# Mutating a nanobody against a Fructilactobacillus DNA packaging protein

Target, the DNA packaging protein: MLLLNTDEDLNSLKDTLRILTDEDDSILRNYLNTAEVSLQTAVGKDFNGFYSNDDVKTLYRTACYALAGTLYTYRVSVTDSAQYPVNSTYDSIVGALRGMYLQAESEAENG

Starting nanobody: QVQLQESGGGLVQAGGSLRLSCAASGRTSSIDAMAWFRQTPGKEREFVAAIILSNGTALYADSVKGRLTISRGNAKNTVSLQMNVLKPDDTAVYYCAAIRLTSTYLIFYWGQGTQVTVSS

Backbone model:
Amino acid sequence: MLLLNTDEDLNSLKDTLRILTDEDDSILRNYLNTAEVSLQTAVGKDFNGFYSNDDVKTLYRTACYALAGTLYTYRVSVTDSAQYPVNSTYDSIVGALRGMYLQAESEAENG
Amino acid sequence: QVQLQESGGGLVQAGGSLRLSCAASGRTSSIDAMAWFRQTPGKEREFVAAIILSNGTALYADSVKGRLTISRGNAKNTVSLQMNVLKPDDTAVYYCAAIRLTSTYLIFYWGQGTQVTVSS
């Protein structure tokens, strides 16, 4: 399930990118959706409200906004294949989320 | 290094159904997810649906949730998009994408697209 599909999330992304107009709202929504696909592919699907935990959701939102910003910045480079660099902050957040996810899975199986 | 071929597009009346397919070939073992996007003239490609290949988890844009279903196909490296209760607003070129995640890059491979036209 996509988790950042509210107007508040779109506006937060725009604030992060310092975008003051509505001209690119549909494009930004599209990249935010794409960022969520990438994040859940890297970390895992939602289960037992994993992404609703405040610490998890803060990290998830931060990583998704960072990735959506990268996709937005590099949007003009569309070919048969496209490569979008991810930064070390994004990679560190994904690592933290994967660790929290493994712990949550372990607790669900033992609990 | 990954080639994608879409099929199943065409003309259909509003309320009708279509099933799109996408087959991936080449270095497919590195693909982490497959997705459908759509595009109308003069606009950017819009996310429609994605499926995570390792576990079959499907993710949908709000505009299509409940009407469109993405699934892994019968053949290896194939995904399909079942499109029900089609509306004129669903008219677009539908592109298949393959997504590869690395520690330093997010990589997309794109198909050439298949036209879906929904008449009222």
């Amino acid at each position: 399930m996509l988790l950042l599909n509210t107007d508040e999330d779109l506006n937060s992304l725009k604030d992060t990118l310092r975008i003051l107009t509505d001209e690119d709202d549909s494009i930004l929504r599209n990249y935010l959706n794409t960022a969520e696909v990438s994040l859940q592919t890297a970390v895992g699907k939602d289960f037992n409200g994993f992404y609703s935990n405040d610490d998890v959701k803060t990290l998830y939102r931060t990583a998704c906004y960072a990735l959506a910003g990268t996709l937005y910045t590099y949007r003009v480079s569309v070919t048969d294949s496209a490569q979008y660099p991810v930064n070390s902050t994004y990679d560190s957040i994904v690592g933290a989320l994967r660790g929290m996810y493994l712990q949550a899975e372990s607790e669900a199986e033992n609990g | 290094q990954v080639q994608l071929q879409e099929s199943g597009g065409g003309l259909v009346q509003a309320g009708g159904s279509l099933r799109l397919s996408c087959a991936a070939s080449g270095r497919t073992s590195s693909i982490d997810a497959m997705a459908w996007f759509r595009q109308t003239p003069g606009k950017e490609r819009e996310f429609v649906a994605a499926i995570i290949l390792s576990n079959g988890t499907a993710l949908y844009a709000d505009s299509v949730k409940g009407r469109l279903t993405i699934s892994r196909g019968n053949a290896k490296n194939t995904v399909s998009l079942q499109m029900n209760v089609l509306k004129p607003d669903d008219t677009a070129v539908y592109y298949c994408a393959a997504i590869r995640l690395t520690s330093t890059y997010l990589i997309f491979y794109w198909g050439q697209g298949t036209q879906v036209t929904v008449s009222s």

Numbering is sequential along each chain, rather than by an antibody scheme. The site has two main parts. A target helix bearing Thr34, Val37, Ser38 and Thr41 meets the nanobody's framework, CDR2 and CDR3. An extended target segment, Ala82 to Val86, pairs with CDR3 through backbone hydrogen bonds.

Nothing here is measured: all structures and outcomes are computed predictions. Each trial mutates the parent, the best nanobody so far.

## Trial 1

Ile107 to Ser and Phe108 to Asn, both in CDR3, make predicted binding much weaker. In the parent, Ile107 rests on target Gln83, and Phe108 on target Thr34 and Tyr84. The mutant cannot be placed reliably, so lost hydrophobic packing is only a plausible cause.

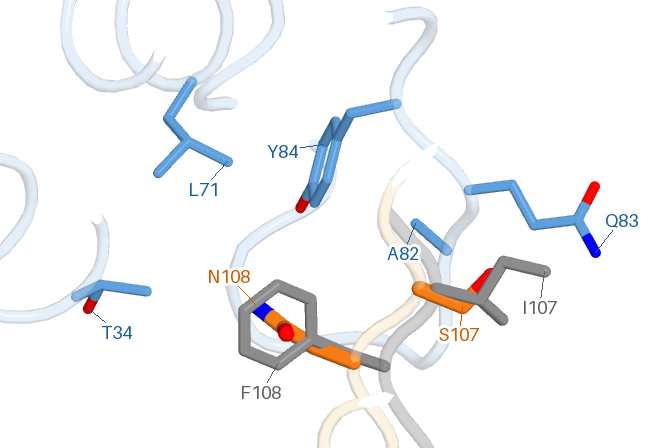
Ile107 to Ser and Phe108 to Asn, with old side chains gray, new ones orange, and target residues including Thr34, Gln83 and Tyr84 blue. Dashes in these pictures mark polar contacts in a single prediction; the discussion ignores those that don't recur across predictions.

## Trial 2

Leu106 to Ile and Phe108 to Ile in CDR3 are predicted to be tolerated, without gain, so the parent stays. Residue 106 trades target Ser38 for Val86, while residue 108 loses target Thr34. Both keep their backbone hydrogen bonds, and framework Phe37 picks up target Asn30. Gains and losses may cancel.

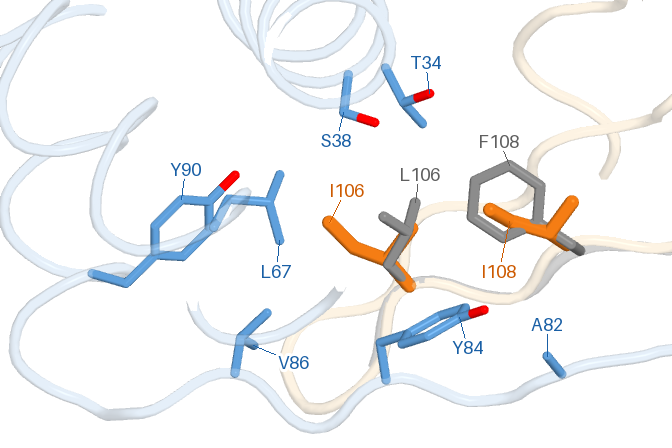
Leu106 to Ile and Phe108 to Ile, with target Thr34, Leu67, Tyr84 and Val86.

## Trial 3

With Asn55 to Asp in CDR2 and Leu106 to Ile, the nanobody is predicted to bind better. Ile106 keeps target Leu67 and again exchanges polar Ser38 for Val86, plausibly a better hydrophobic match. Residue 55, previously without a steady partner, brings a negative charge just within reach of target Lys45. Either could help, and both enter the new parent.

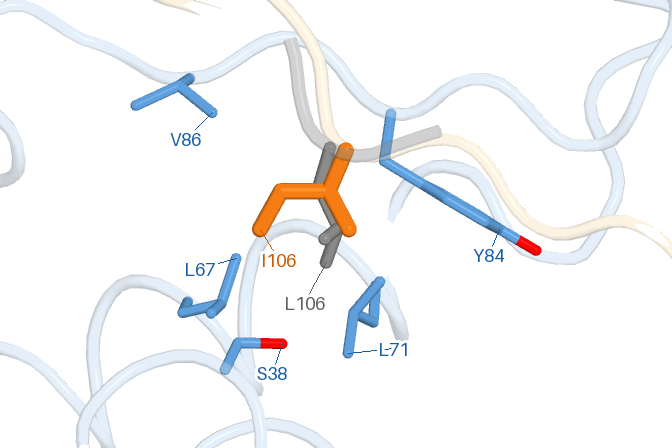
Leu106 to Ile among target Ser38, Leu67 and Val86.

## Trial 4

Thr57 to Gln in CDR2 and Leu101 to Ile in CDR3 weaken predicted binding. Residue 57 stays against target Lys45, while residue 101 holds target Thr41 but shifts from Ala42 to Ser38. Branching nearer the backbone may fit this helix less well, though Gln57 could also be responsible.

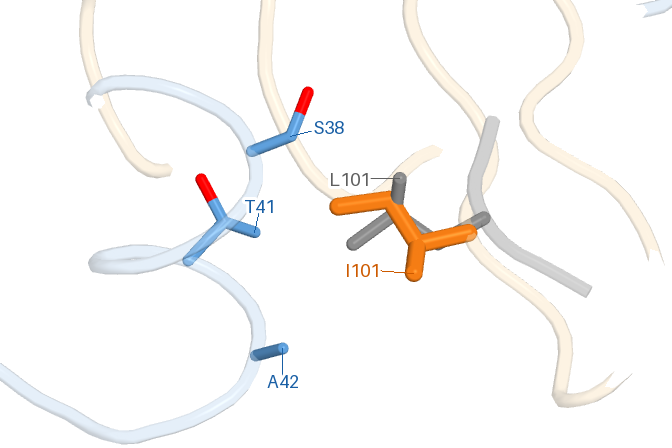
Leu101 to Ile beside target Ser38, Thr41 and Ala42.

## Trial 5

Ala33 to Pro in CDR1 and Ile99 to Val in CDR3 leave predicted binding about the same, and neither is kept. Ala33 only grazes target Thr41, whereas proline settles against it and Val37. Residue 99 loses its faint contact with target Val37. Nanobody Asp32 and Asp55 also settle onto target Thr41 and Lys45, respectively, so extra contacts need not mean improvement.

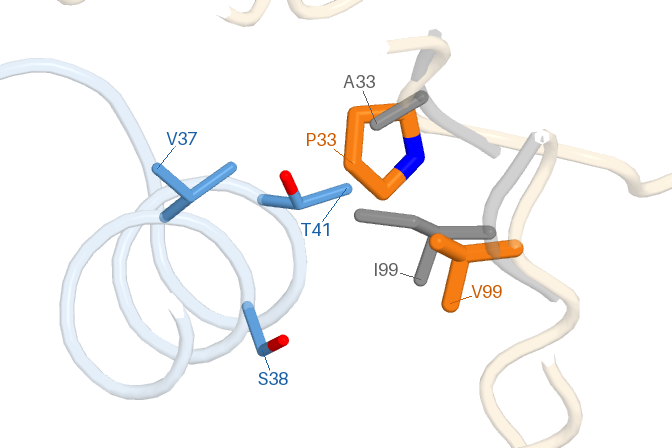
Ala33 to Pro and Ile99 to Val near target Val37 and Thr41.

## Trial 6

Thr57 to Ile, with the reversion Ile106 to Leu, is predicted to be very damaging. Residue 106 moves from target Val86 back to Ser38, and residue 57 still meets target Lys45. Losing the valine contact may matter, as may removing a hydroxyl beside a charged residue.

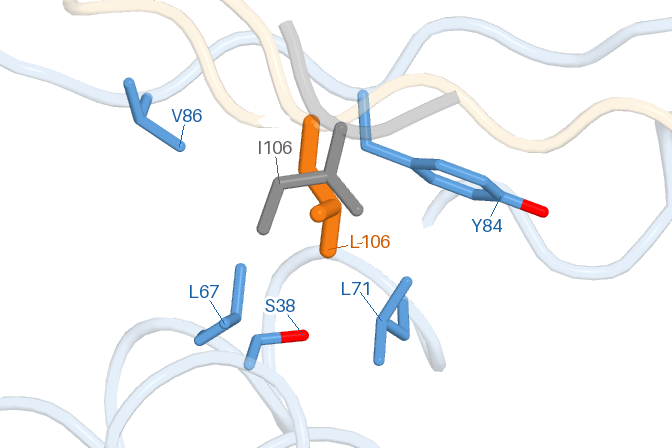
Ile106 to Leu with target Ser38, Leu67 and Val86.

## Trial 7

After Asp32 to Arg in CDR1 and Tyr105 to Asp in CDR3, predicted binding is far weaker. The parent's Asp32 brushes target Thr41, and its Tyr105 lies on target Gln83 and Pro85. Aromatic rings stack well on proline, so that loss may be costly, but there is no dependable mutant structure to check.

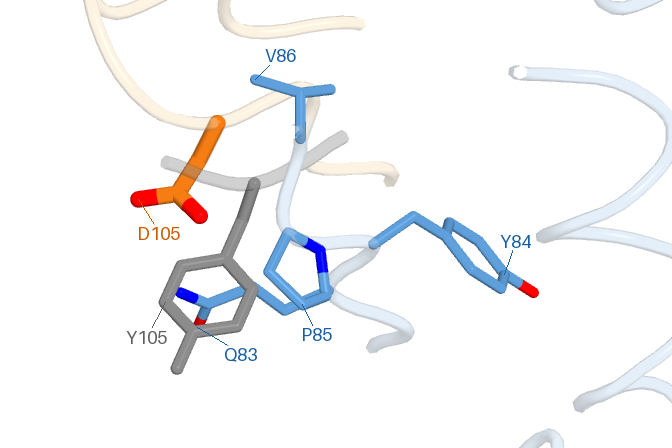
Tyr105 to Asp beside target Gln83 and Pro85.

## Trial 8

The variant with Leu59 to Asn in CDR2 and Ser103 to Gly in CDR3 is predicted to bind much worse. Residue 59 retains target Met1 and Leu2 but loses Val37 and Gln40, suggesting that a polar amide covers this largely hydrophobic patch poorly. Residue 103 still skims target Val86, and now Asp91, though glycine may loosen the loop.

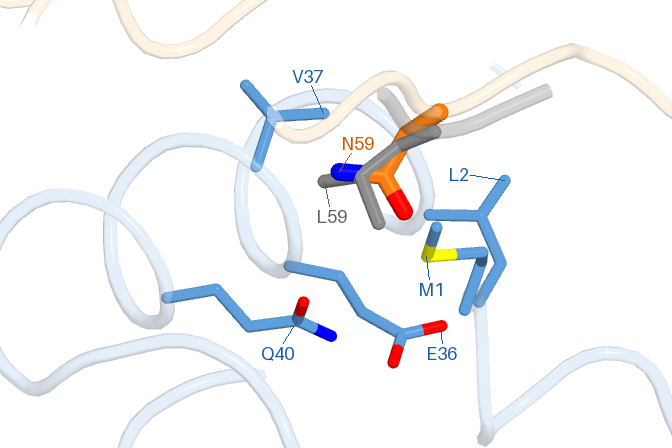
Leu59 to Asn with target Met1, Leu2, Val37 and Gln40.

## Trial 9

Ile52 to Arg in CDR2 and Phe108 to Ile are together predicted to be strongly damaging. Residue 52 gives up target Gln40 but hydrogen-bonds to the backbone of target Thr41, which nanobody Ala33 now contacts more closely. Ile108 again loses target Thr34. Removing the ring may carry a cost that Ile106 masked in trial 2.

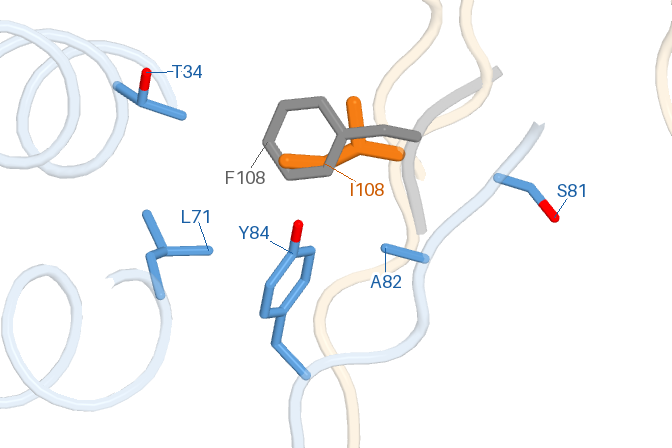
Phe108 to Ile near target Thr34, Ala82 and Tyr84.

## Trial 10

Leu59 to Ile and Leu101 to Ser give much weaker predicted binding. Ile59 loses only target Met1, whereas Ser101 has no lasting contact in place of leucine's hold on target Thr41 and Ala42. Serine is probably too short to reach, although both mutations may contribute.

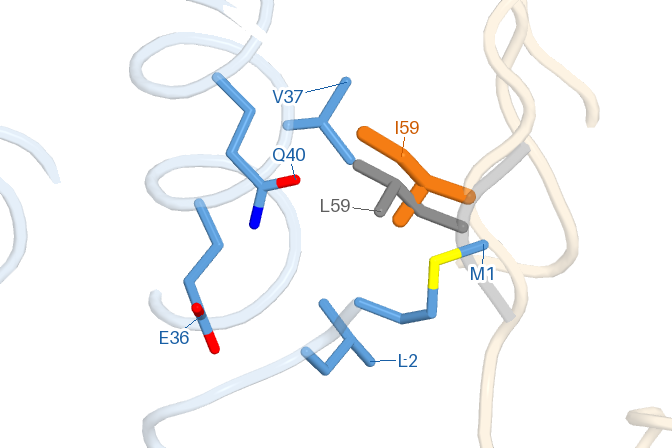
Leu59 to Ile with target Met1, Leu2, Val37 and Gln40.

## Trial 11

Carrying Ala33 to Lys and Thr57 to Ser, the nanobody is predicted to bind far worse. The parent residues lie by target Thr41 and Lys45, respectively, but the mutant's placement is uncertain. A long, charged lysine crowding the helix seems a likelier cause than the loss of threonine's methyl group.

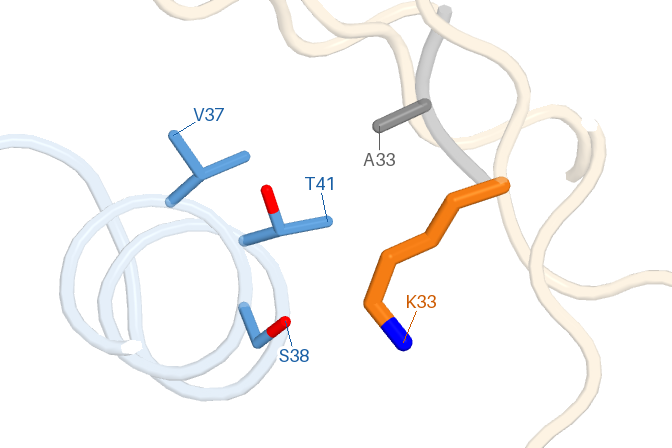
Ala33 to Lys near target Val37, Ser38 and Thr41.

## Trial 12

Thr57 to Leu with Ile107 to Leu is predicted to be damaging. Residue 57 keeps target Lys45, and residue 107 adds target Ala82 to Gln83, so the contacts offer no explanation. As in trials 4 and 6, position 57 loses its hydroxyl and grows.

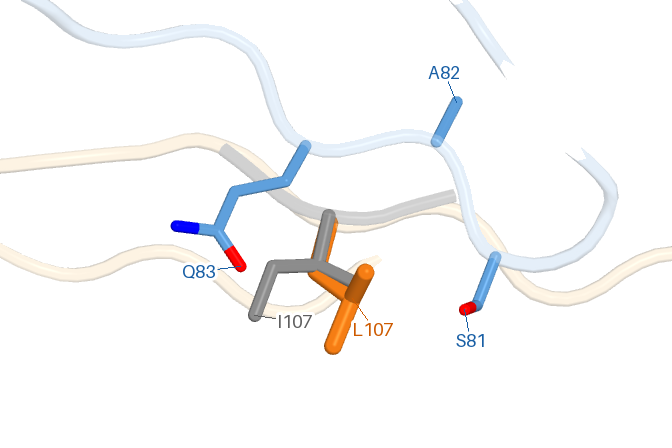
Ile107 to Leu beside target Ala82 and Gln83.

## Trial 13

With Ile52 to Lys and Phe108 to Tyr, predicted binding is weaker. Lys52 leaves target Gln40 and hydrogen-bonds to the Thr41 backbone. Tyr108 preserves the ring's contacts and adds a hydrogen bond to target Ser38. These bonds may not repay the cost of stripping water from the new polar groups.

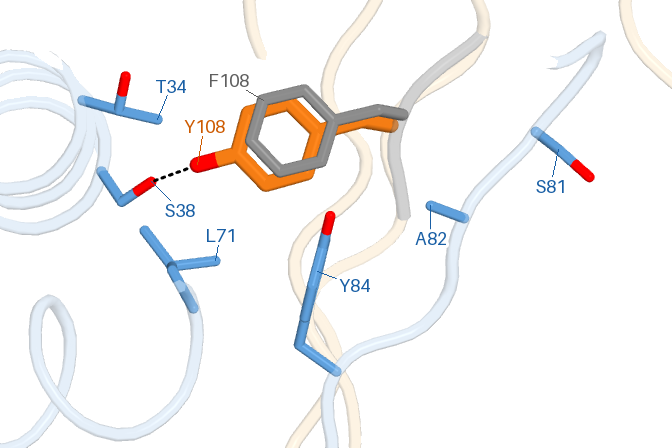
Phe108 to Tyr among target Thr34, Ser38 and Tyr84.

## Trial 14

Asp55 to Asn and, in CDR3, Thr104 to Arg are predicted to be tolerated, leaving the parent in place. The marginal contact between residue 55 and target Lys45 disappears. Residue 104 bonds to target Val86 through its backbone before and after, which may explain why so different a side chain fits.

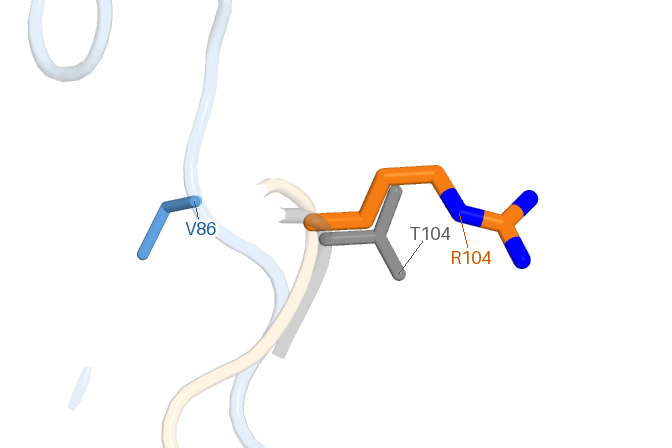
Thr104 to Arg beside target Val86.

## Trial 15

Ile52 to Arg and Thr57 to Ser are predicted to be advantageous, and this variant becomes the parent. Arg52 again exchanges target Gln40 for a hydrogen bond to the Thr41 backbone, and nanobody Ala33 closes on that threonine. Ser57 keeps target Lys45. Arginine may suit the carbonyls exposed near the helix's end. Neither mutation is isolated, but their joint success points to Ile108 and Lys33 as the likelier liabilities in trials 9 and 11.

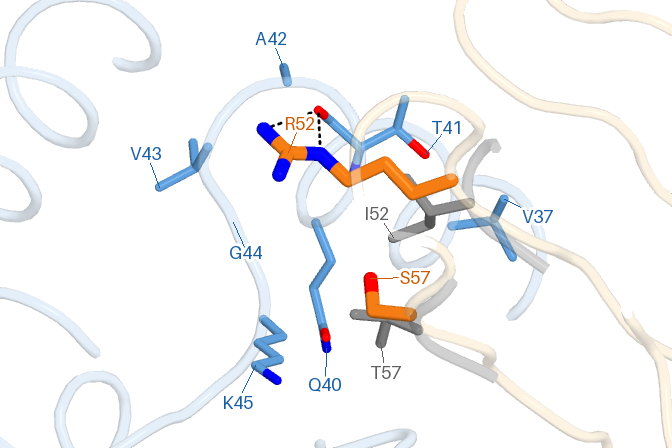
Ile52 to Arg and Thr57 to Ser, with target Gln40, Thr41 and Lys45.

## Trial 16

Arg52 to Ala and Thr104 to Leu make predicted binding much weaker. Ala52 loses the hydrogen bond and scarcely reaches target Thr41, while Leu104 maintains backbone pairing with target Val86. Since position 104 accepted arginine earlier, shortening residue 52 is the more probable cause.

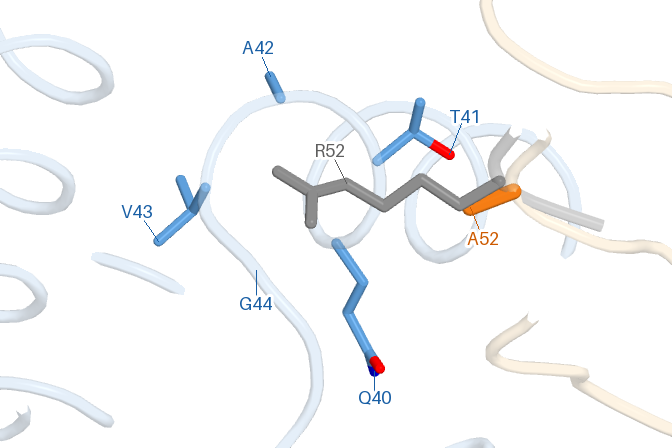
Arg52 to Ala near target Gln40, Thr41 and Ala42.

## The resulting design

The best design comes from trial 15 and is predicted to bind far better than the start, with a confidently modelled interface. It carries Ile52 to Arg, Asn55 to Asp, Thr57 to Ser and Leu106 to Ile.

Final nanobody: QVQLQESGGGLVQAGGSLRLSCAASGRTSSIDAMAWFRQTPGKEREFVAAIRLSDGSALYADSVKGRLTISRGNAKNTVSLQMNVLKPDDTAVYYCAAIRLTSTYIIFYWGQGTQVTVSS

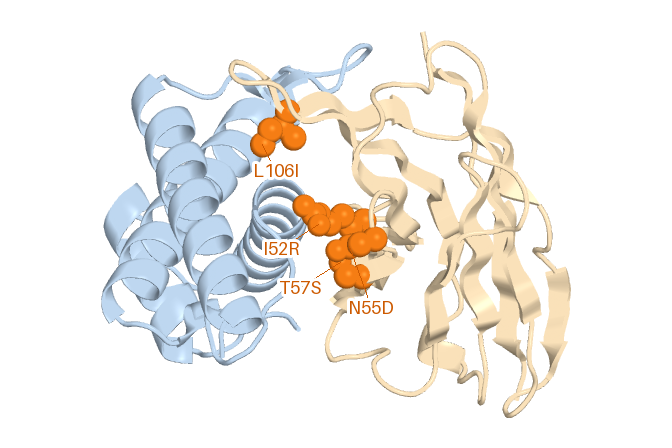
The whole final complex, with the target pale blue, the nanobody pale orange and the side chains that differ from the start as orange spheres.

## What the target wants

Because mutations come in pairs, preferences at single positions are inferences. In CDR3, the predictions favor backbone pairing from residues 104, 106 and 108 to target Val86, Tyr84 and Ala82. Hydrophobic side chains support it: Ile106 against target Leu67 and Val86, Phe108 against target Thr34 and Tyr84, and Tyr105 and Ile107 around target Gln83.

Along the helix, they favor Leu59 over target Val37, Leu101 over target Thr41 and Ala42, and Arg52 reaching the target Thr41 backbone, together with a small hydroxyl-bearing residue at 57 beside target Lys45. Framework contacts, including Phe47 on this helix, persist but are untested. Nanobody positions 55 and 104 appear more permissive.

The predictions disfavor small or polar replacements for the nanobody's hydrophobic contacts, larger residues at 57, lysine at 33 and alanine at 52. An added contact or hydrogen bond does not by itself ensure stronger predicted binding.